The target, a DUF222 domain-containing protein from an Acidimicrobiaceae bacterium, was represented by this sequence: MSITTESAPSISGLAPTAERLAHLAALRSDEAAWFTEVEHELLAFQATLADHTRAIVEDDLYHEAQWKAPRVTSQIRRLHAECFKLDELTAMSLSAVHASGATSGSVMGCLDQLLRLAARHESRALAIDHEAFCVDIGGQG

The starting design was a 90-residue minibinder: DIARLRADISELQNRIADRFVNADDDEEFQKAYRFVQALRNITRMMSQLNQMANRVSQGGSGSDHETEEIEEMLEELQQEFRKLKKKFDD

This is the structural model for those sequences.
């Protein structure tokens, strides 16, 4: 079939935006410019996440992987749930940035959770790909 | 007072987010999501309160009535926050 290695591009699409957010988090400050940059990168992450979620959930990107390797079914279910969690954490982070009297501390609370989940999500997606397509080729028990 | 409430809300927000991220089964996920939704309502009420307070400090018209409205809304917000915190700590 045409599923070779391309499933990873939609999964890895979050990494660049997450890395930019992580860089901004490390430069945390209470200056207006920091909040503006964080909002900008959160909106970019949100847009990328929408495409990412569509591919995984609506287009059932991992359908073939589940069929080939039933042992990854629970991990795919968790991956789907993570998409909704990421969406909610992104909305919470944007709300924190937009709040009157926002502080970098209040924003960082949400942002740290978002970034941690995003990293876990990417690792899970890569593990599913490896388990479904690479390990079976080896055929070892 | 508003500053203290904001700090308390931020702290509870962090705790709710942590539980939400770590909820693995469907029942725990749904319960955590309800906390996220309740938190969103608290944040909206806080935003409304801040807007009203800013309007009063700039306009000044009907200050006794508007001051009472601000105090009433603050009391309602504190009440909703305490309810959410109690449910979450249970």
């Amino acid at each position: 079939m045409s599923i070779t290695t391309e499933s990873a591009p939609s999964i890895s699409g979050l990494a660049p935006t997450a890395e930019r957010l992580a860089h901004l988090a490390a430069l945390r400050s209470d200056e207006a410019a920091w909040f503006t940059e964080v909002e900008h990168e959160l909106l970019a992450f949100q847009a990328t996440l929408a495409d990412h979620t569509r591919a995984i959930v609506e287009d059932d990107l991992y359908h073939e992987a589940q069929w080939k390797a039933p042992r990854v079914t629970s991990q795919i279910r968790r991956l789907h749930a993570e998409c909704f969690k990421l969406d909610e954490l992104t909305a919470m982070s944007l709300s924190a940035v937009h709040a009157s009297g926002a502080t970098s501390g209040s924003v960082m609370g949400c942002l740290d959770q978002l970034l941690r989940l995003a990293a876990r999500h990417e690792s899970r997606a890569l593990a599913i790909d490896h388990e479904a397509f690479c390990v079976d080729i080896g055929g070892q028990g | 007072d508003i500053a203290r409430l904001r700090a308390d809300i931020s702290e509870l927000q962090n705790r709710i987010a942590d539980r939400f991220v770590n909820a693995d089964d469907d029942e725990e996920f749904q319960k955590a999501y309800r906390f996220v939704q309740a938190l969103r309502n608290i944040t909206r009420m806080m935003s409304q309160l801040n807007q009203m307070a800013n309007r009063v400090s700039q306009g000044g018209s009907g200050s006794d009535h508007e001051t009472e409205e601000i105090e009433e809304m603050l009391e309602e917000l504190q009440q909703e926050f305490r309810k959410l915190k109690k449910k979450f700590d249970d």

The site was a mostly helical surface mixing hydrophobic and charged residues. Binder helix 1 lay against target K85, L89, Q113 and L117, while helix 2 ran past target E88 and M92 to a loop at S100. Below, residues numbered up to 54 are the binder's, and higher numbers the target's. All structures and binding effects were estimated by computation and would need confirming by experiment.

Round 1 introduced A17L/F20W in helix 1, where A17 had touched target Q113 and F20 had rested on K85 and E88. The modelled interface improved greatly. L17 additionally reached L89 and M92, and W20 added F84 and L89. The larger side chains probably buried more hydrophobic surface, though their contributions were not separated. This variant became the parent sequence, the basis for further substitutions.

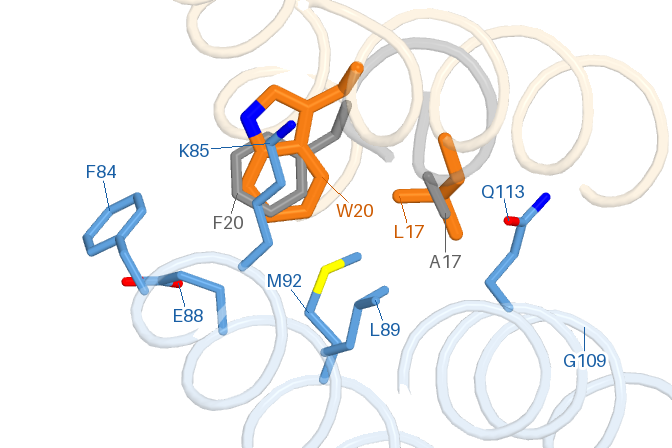
A17L/F20W beside target F84, L89, M92 and Q113, with old side chains gray, new ones orange and target residues blue. Dashes in these pictures mark polar contacts in a single prediction; a bond that most other predictions lack is treated as absent in the text.

Round 2 tried N22D/D24E/F29E/Q37R. N22 had hydrogen-bonded to target R120, loop residue D24 had paired with R78, F29 had leaned on F84 and K85, and Q37 had lacked a stable partner. The predicted effect was positive. D22 formed salt bridges with R116 and R120, E24 with R78, R120 and R124, and E29 with K85, while R37 stayed free. Matching this basic patch with acids likely outweighed placing E24 near target E82. All four substitutions entered the parent sequence.

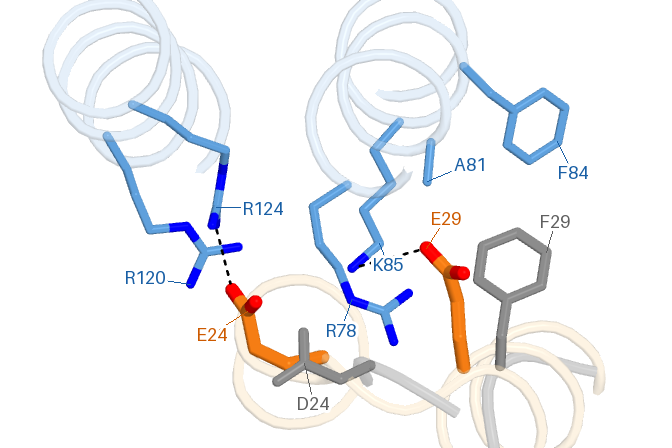
D24E/F29E with target R78, K85, R120 and R124.

In round 3, E24R/N50G replaced the glutamate among those arginines and a helix 2 asparagine bonded to the backbone of target S100. The modelled interaction got weaker, so the parent sequence stayed. R24 only grazed R78, and G50 only grazed S100. Charge repulsion was a plausible cause, as was the lost hydrogen bond.

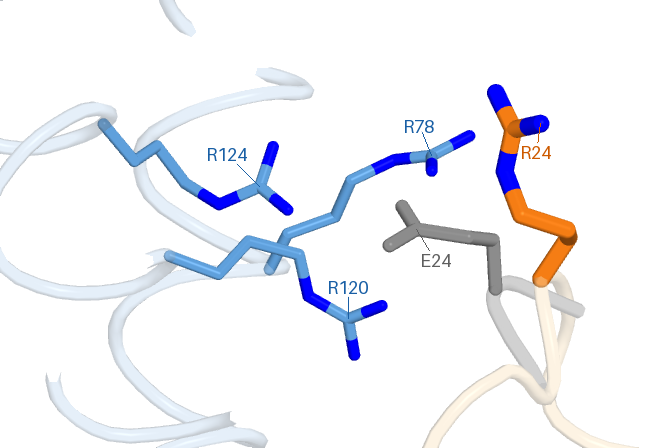
E24R with target R78, R120 and R124.

Round 4 tested V21E/Q51Y. V21 had nestled against target Q113 and L117, its backbone bonding to K85 and R120, and Q51 had touched S100. The pair was predicted to destabilize the complex severely. Y51 still touched S100, but E21 kept only glancing contacts, suggesting that a carboxylate suited the hydrophobic spot by L117 poorly.

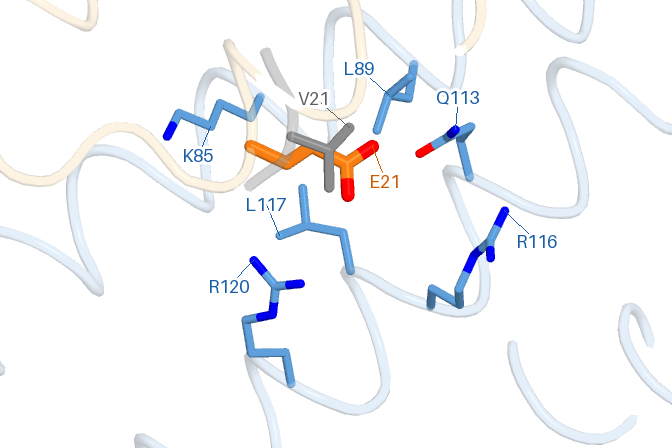
V21E amid target K85, Q113, L117 and R120.

Y33N/S47F followed in round 5. On helix 2, Y33 had lain against target F84 and hydrogen-bonded to E88, while S47 had bonded to the S100 backbone. The predicted effect was strongly negative. Neither replacement held a lasting contact: asparagine was presumably too short, and phenylalanine lacked a hydroxyl.

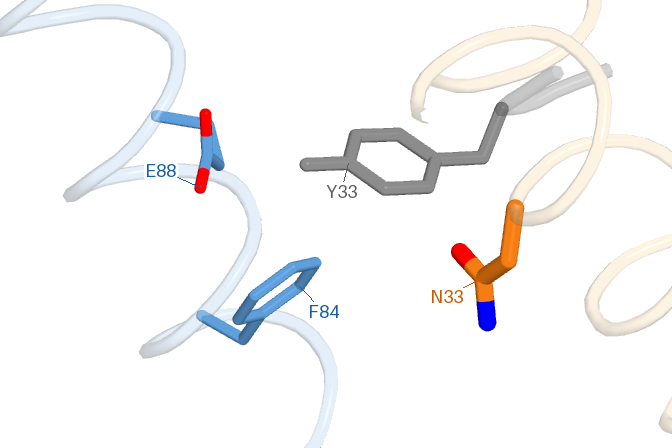
Y33N opposite target F84 and E88.

Round 6 made E24P/N50H, at the positions facing the target's arginines and S100. This was predicted to be neutral and was not adopted. P24 lost the salt bridges but kept the backbone bond to R78, and H50 bonded to S100 and G101. Either those bridges were dispensable or the histidine compensated.

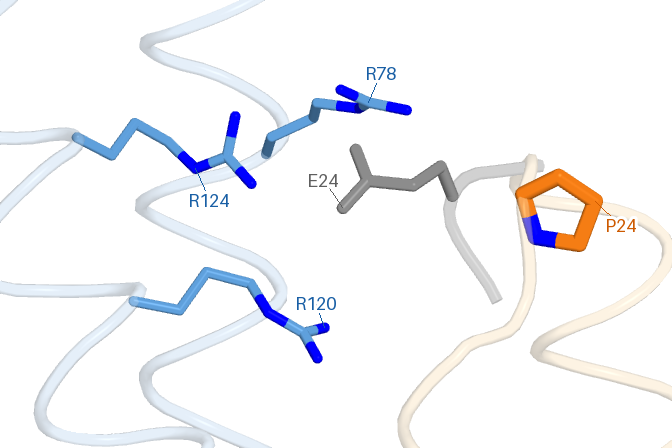
E24P near target R78, R120 and R124.

Round 7 combined A23F/D26Q/E29L/R40K. The A23 backbone had bonded to target K85, while D26, E29 and R40 had formed salt bridges with R78, K85 and E88, respectively. The modelled interface deteriorated sharply. F23 and K40 preserved their predecessors' bonds, but Q26 and L29 lost the bridges. Removing two acids beside a basic surface may have been costly, as may the added bulk in the loop.

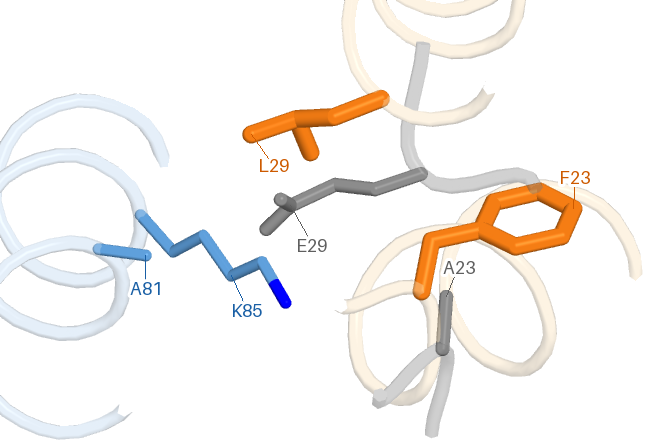
A23F/E29L beside target A81 and K85.

In round 8, E29T/R40Y changed the salt-bridge partners of target K85 and E88. Predicted binding was about the same, and the parent sequence was retained. T29 hydrogen-bonded to K85, and Y40 to E88 while also touching M92. Uncharged polar groups apparently could stand in for both ion pairs.

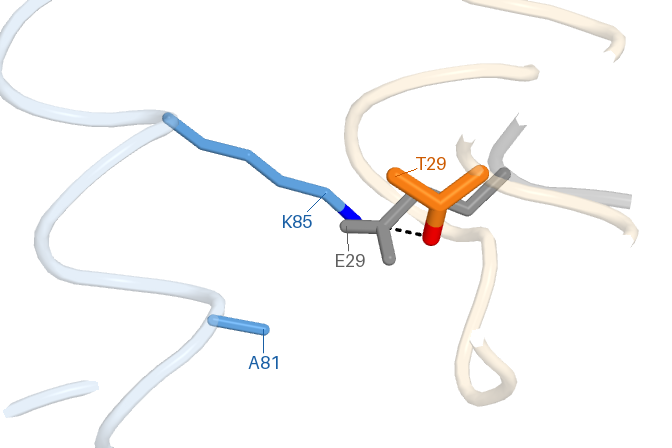
E29T beside target A81 and K85.

Round 9 brought Q13M/N14W/D26A/S47N. Q13 and N14 had skimmed the target around C110 and G109, D26 had paired with R78, and S47 had bonded to S100. The set was predicted to be deleterious. Yet M13 settled on C110, W14 on G109, and N47 kept the S100 bond while reaching A99. A26 lost its salt bridge, but that bridge had also vanished in neutral rounds, so the contacts left this result unexplained.

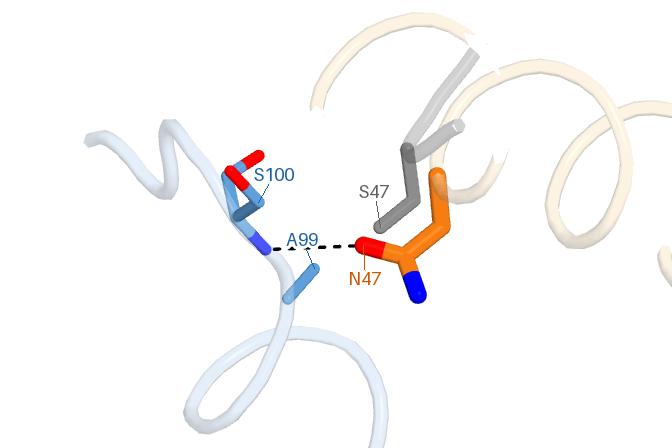
S47N at target A99 and S100.

Round 10 applied R6P/N14Y/A23I/E29M. R6 had brushed target G101, N14 had brushed G109 and Q113, and A23 and E29 had both engaged K85. The modelled interaction weakened. I23 kept the backbone bond and Y14 remained marginal, but M29 left K85 for F84, and P6 had no partner. Losing a polar contact with K85, or straining helix 1 with proline, could account for this.

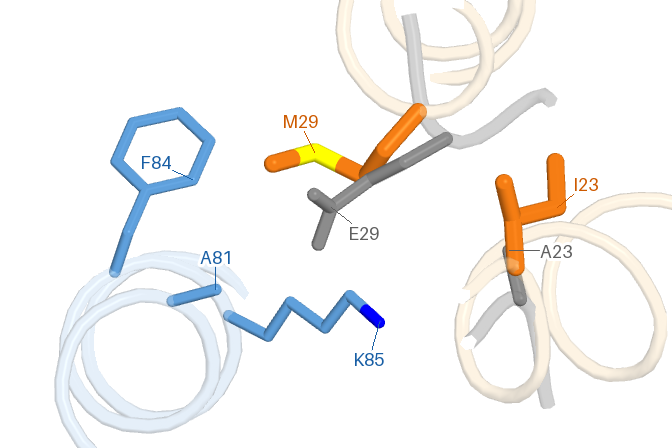
A23I/E29M with target A81, F84 and K85.

Round 11 examined A23F/Y33H, altering the alanine bonded to target K85 and the tyrosine on F84 and E88. A large destabilization was predicted. F23 retained its backbone bond, whereas H33 hardly reached E88. The smaller ring probably covered this surface poorly, although F23 could have contributed.

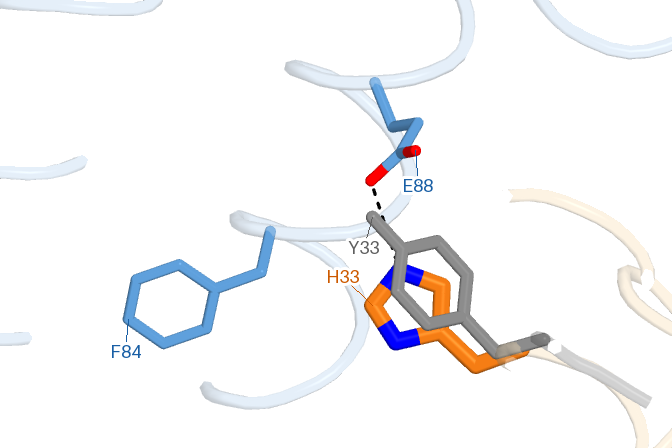
Y33H opposite target F84 and E88.

In round 12 came R6H/L17V/W20R/N54Y. L17 had sat against target M92 and Q113, and W20 against K85, E88 and L89, while R6 and N54 had only grazed the target's loop. The predicted effect was strongly negative. The binder could no longer be placed reliably, plausibly because two central hydrophobic side chains had been shortened or made charged.

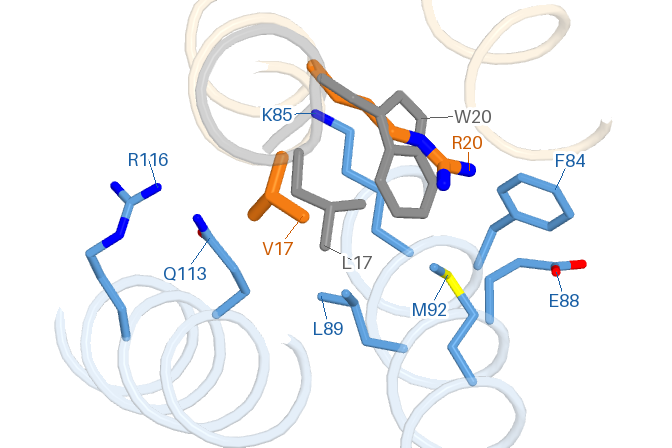
L17V/W20R, overlaid on the parent's pose, near target K85, E88, L89 and M92.

Round 13 used L17D/E24D, replacing the leucine on target M92 and the glutamate between R78, R120 and R124. It was predicted to be highly deleterious, and no dependable binding arrangement emerged. Since D24 had been tolerated in round 1, the likelier cause was the charge at position 17, facing hydrophobic surface.

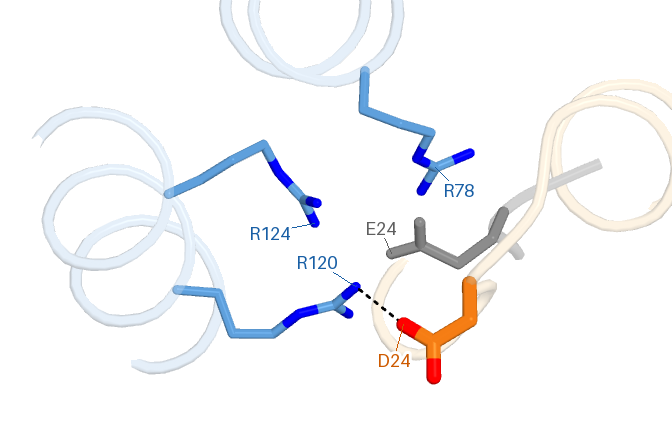
E24D with target R78, R120 and R124.

Round 14 tried V21W/Q51Y, at the valine on target Q113 and L117 and the glutamine on S100. The modelled interface deteriorated greatly. W21 bonded to Q113 and lay against R116, L117 and R120, but the binder shifted, separating its D18 from Q113, W20 from E88 and D22 from R116. Y51 lost contact. Tryptophan seemed too large for the space valine had filled.

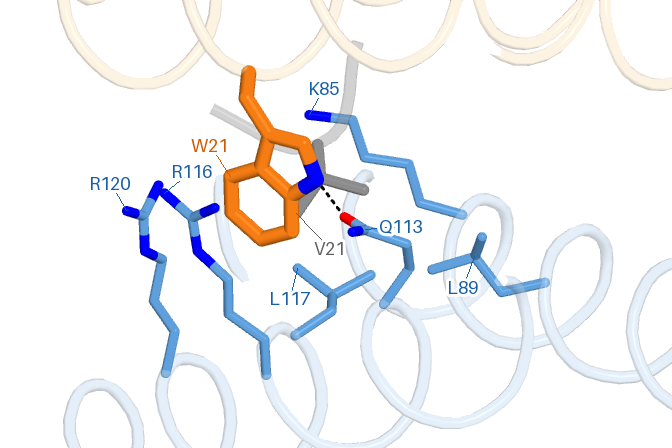
V21W amid target Q113, R116, L117 and R120.

Round 15 introduced W20F/D22E/E24V/S47G. W20 had covered target K85, E88 and L89, both acids had paired with arginines, and S47 had bonded to S100. The modelled interaction became far weaker, with no trustworthy placement from which to read contacts. A smaller ring, a lost charge and a helix-loosening glycine may have added up.

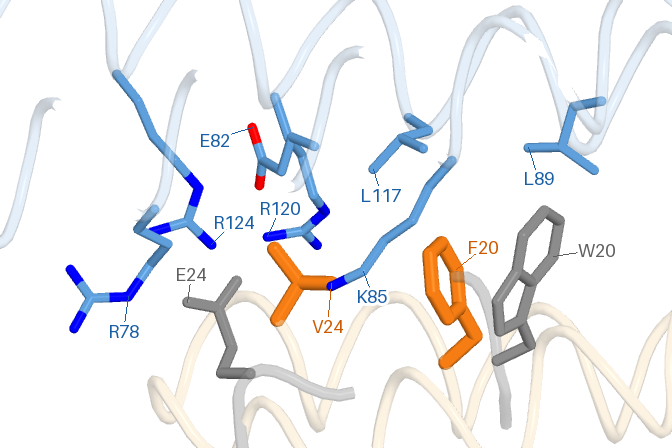
W20F/E24V with target R78, K85, L89, R120 and R124.

In round 16, L17Y/D18F changed the leucine on target M92 and Q113 and an aspartate that had bonded to Q113 and paired with R116. The substitutions were predicted to destabilize the complex markedly. Y17 met L89 and M92, and F18 leaned on R116, but the aspartate's polar bonds disappeared and binder W20 lost L89. The two rings may have crowded their neighbours.

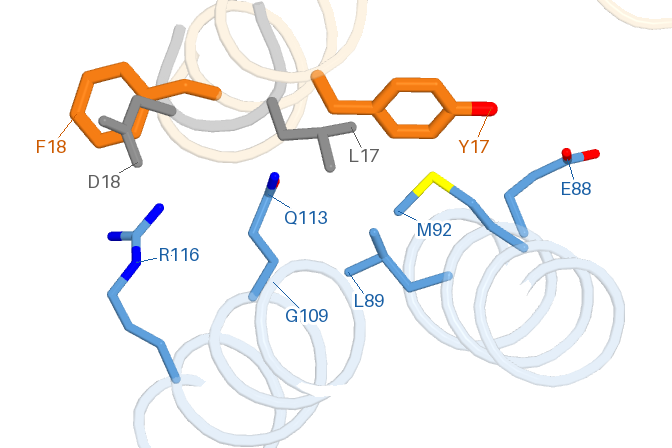
L17Y/D18F against target L89, M92, Q113 and R116.

Round 17 tested R6E/R40A, where R6 had lightly touched target G101 and R40 had paired with E88. The predicted effect was neutral, leaving the parent sequence in place. E6 remained peripheral and A40 had no partner, implying that the R40 salt bridge contributed little.

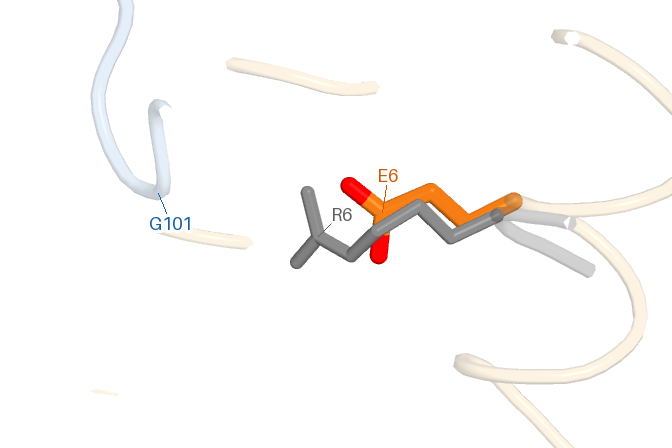
R6E near target G101.

Round 18 combined L17F/D22E/R40H/S47Y. L17 had contacted target M92 and Q113, D22 had bridged R116 and R120, R40 had paired with E88, and S47 had bonded to S100. The modelled interface deteriorated steeply. F17 kept the leucine's partners, but E22 scarcely met R120, and H40 and Y47 disengaged. The lost polar bonds probably mattered, hinting that position 22 depended on side-chain length as well as charge.

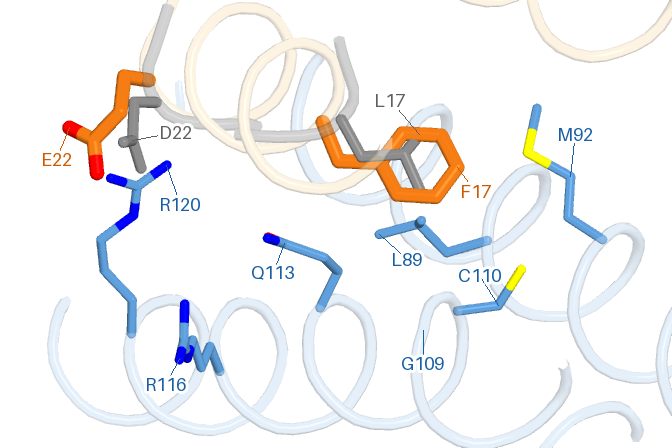
L17F/D22E with target M92, Q113, R116 and R120.

Round 19 made L17N/Y33H, at the leucine on target M92 and Q113 and the tyrosine on F84 and E88. The pair was predicted to be strongly deleterious. N17 touched L89 and bonded to Q113, and H33 bonded to E88, but they lost M92 and F84, respectively. Hydrogen bonds apparently did not repay the lost hydrophobic contact.

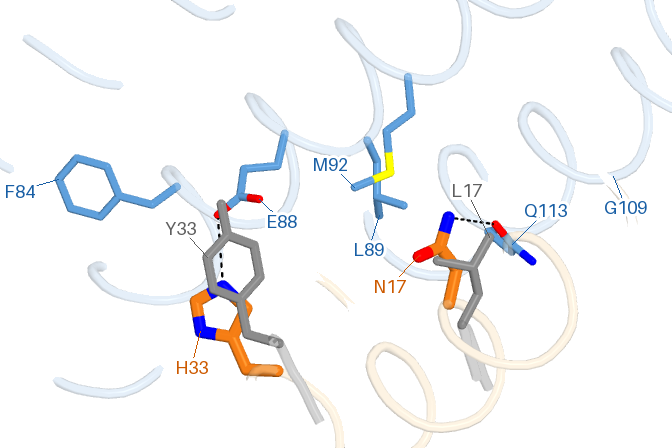
L17N/Y33H with target F84, E88, M92 and Q113.

The best design overall was the parent sequence from round 2, carrying A17L/F20W/N22D/D24E/F29E/Q37R and predicted to bind far better than the start: DIARLRADISELQNRILDRWVDAEDDEEEQKAYRFVRALRNITRMMSQLNQMANRVSQGGSGSDHETEEIEEMLEELQQEFRKLKKKFDD

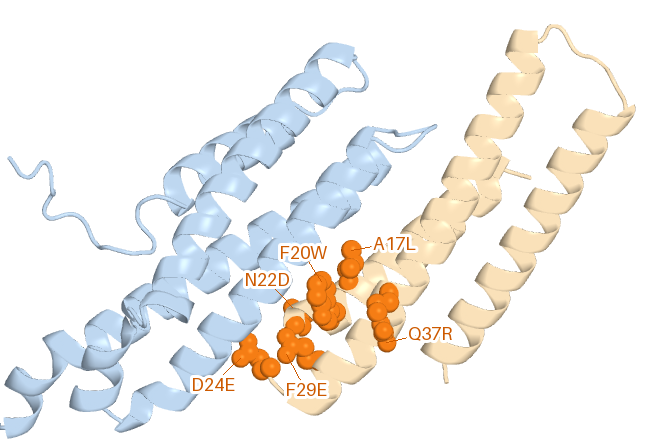
The final complex, with the target pale blue, the binder pale orange and side chains changed from the start as orange spheres.

The predictions favored a closely fitted hydrophobic centre on the binder: leucine at 17 against target M92, tryptophan at 20 over K85, E88 and L89, a compact valine at 21 beside L117, and tyrosine at 33 spanning F84 and E88. Around it they favored acids at 18, 22 and 24 facing the target's arginines, although proline at 24 was tolerated alongside N50H. They also preferred an acidic or hydroxyl side chain at 29 for K85, and hydrogen-bonding residues at 47 and 50 for the S100 loop, while position 40 was permissive. Because substitutions always came in groups, these preferences remained inferences. The changes to avoid, by the same predictions, were polar or aromatic residues at 17, charge at 20 or 21, bulk at 21, a smaller residue at 33, and positive charge facing the target's arginines.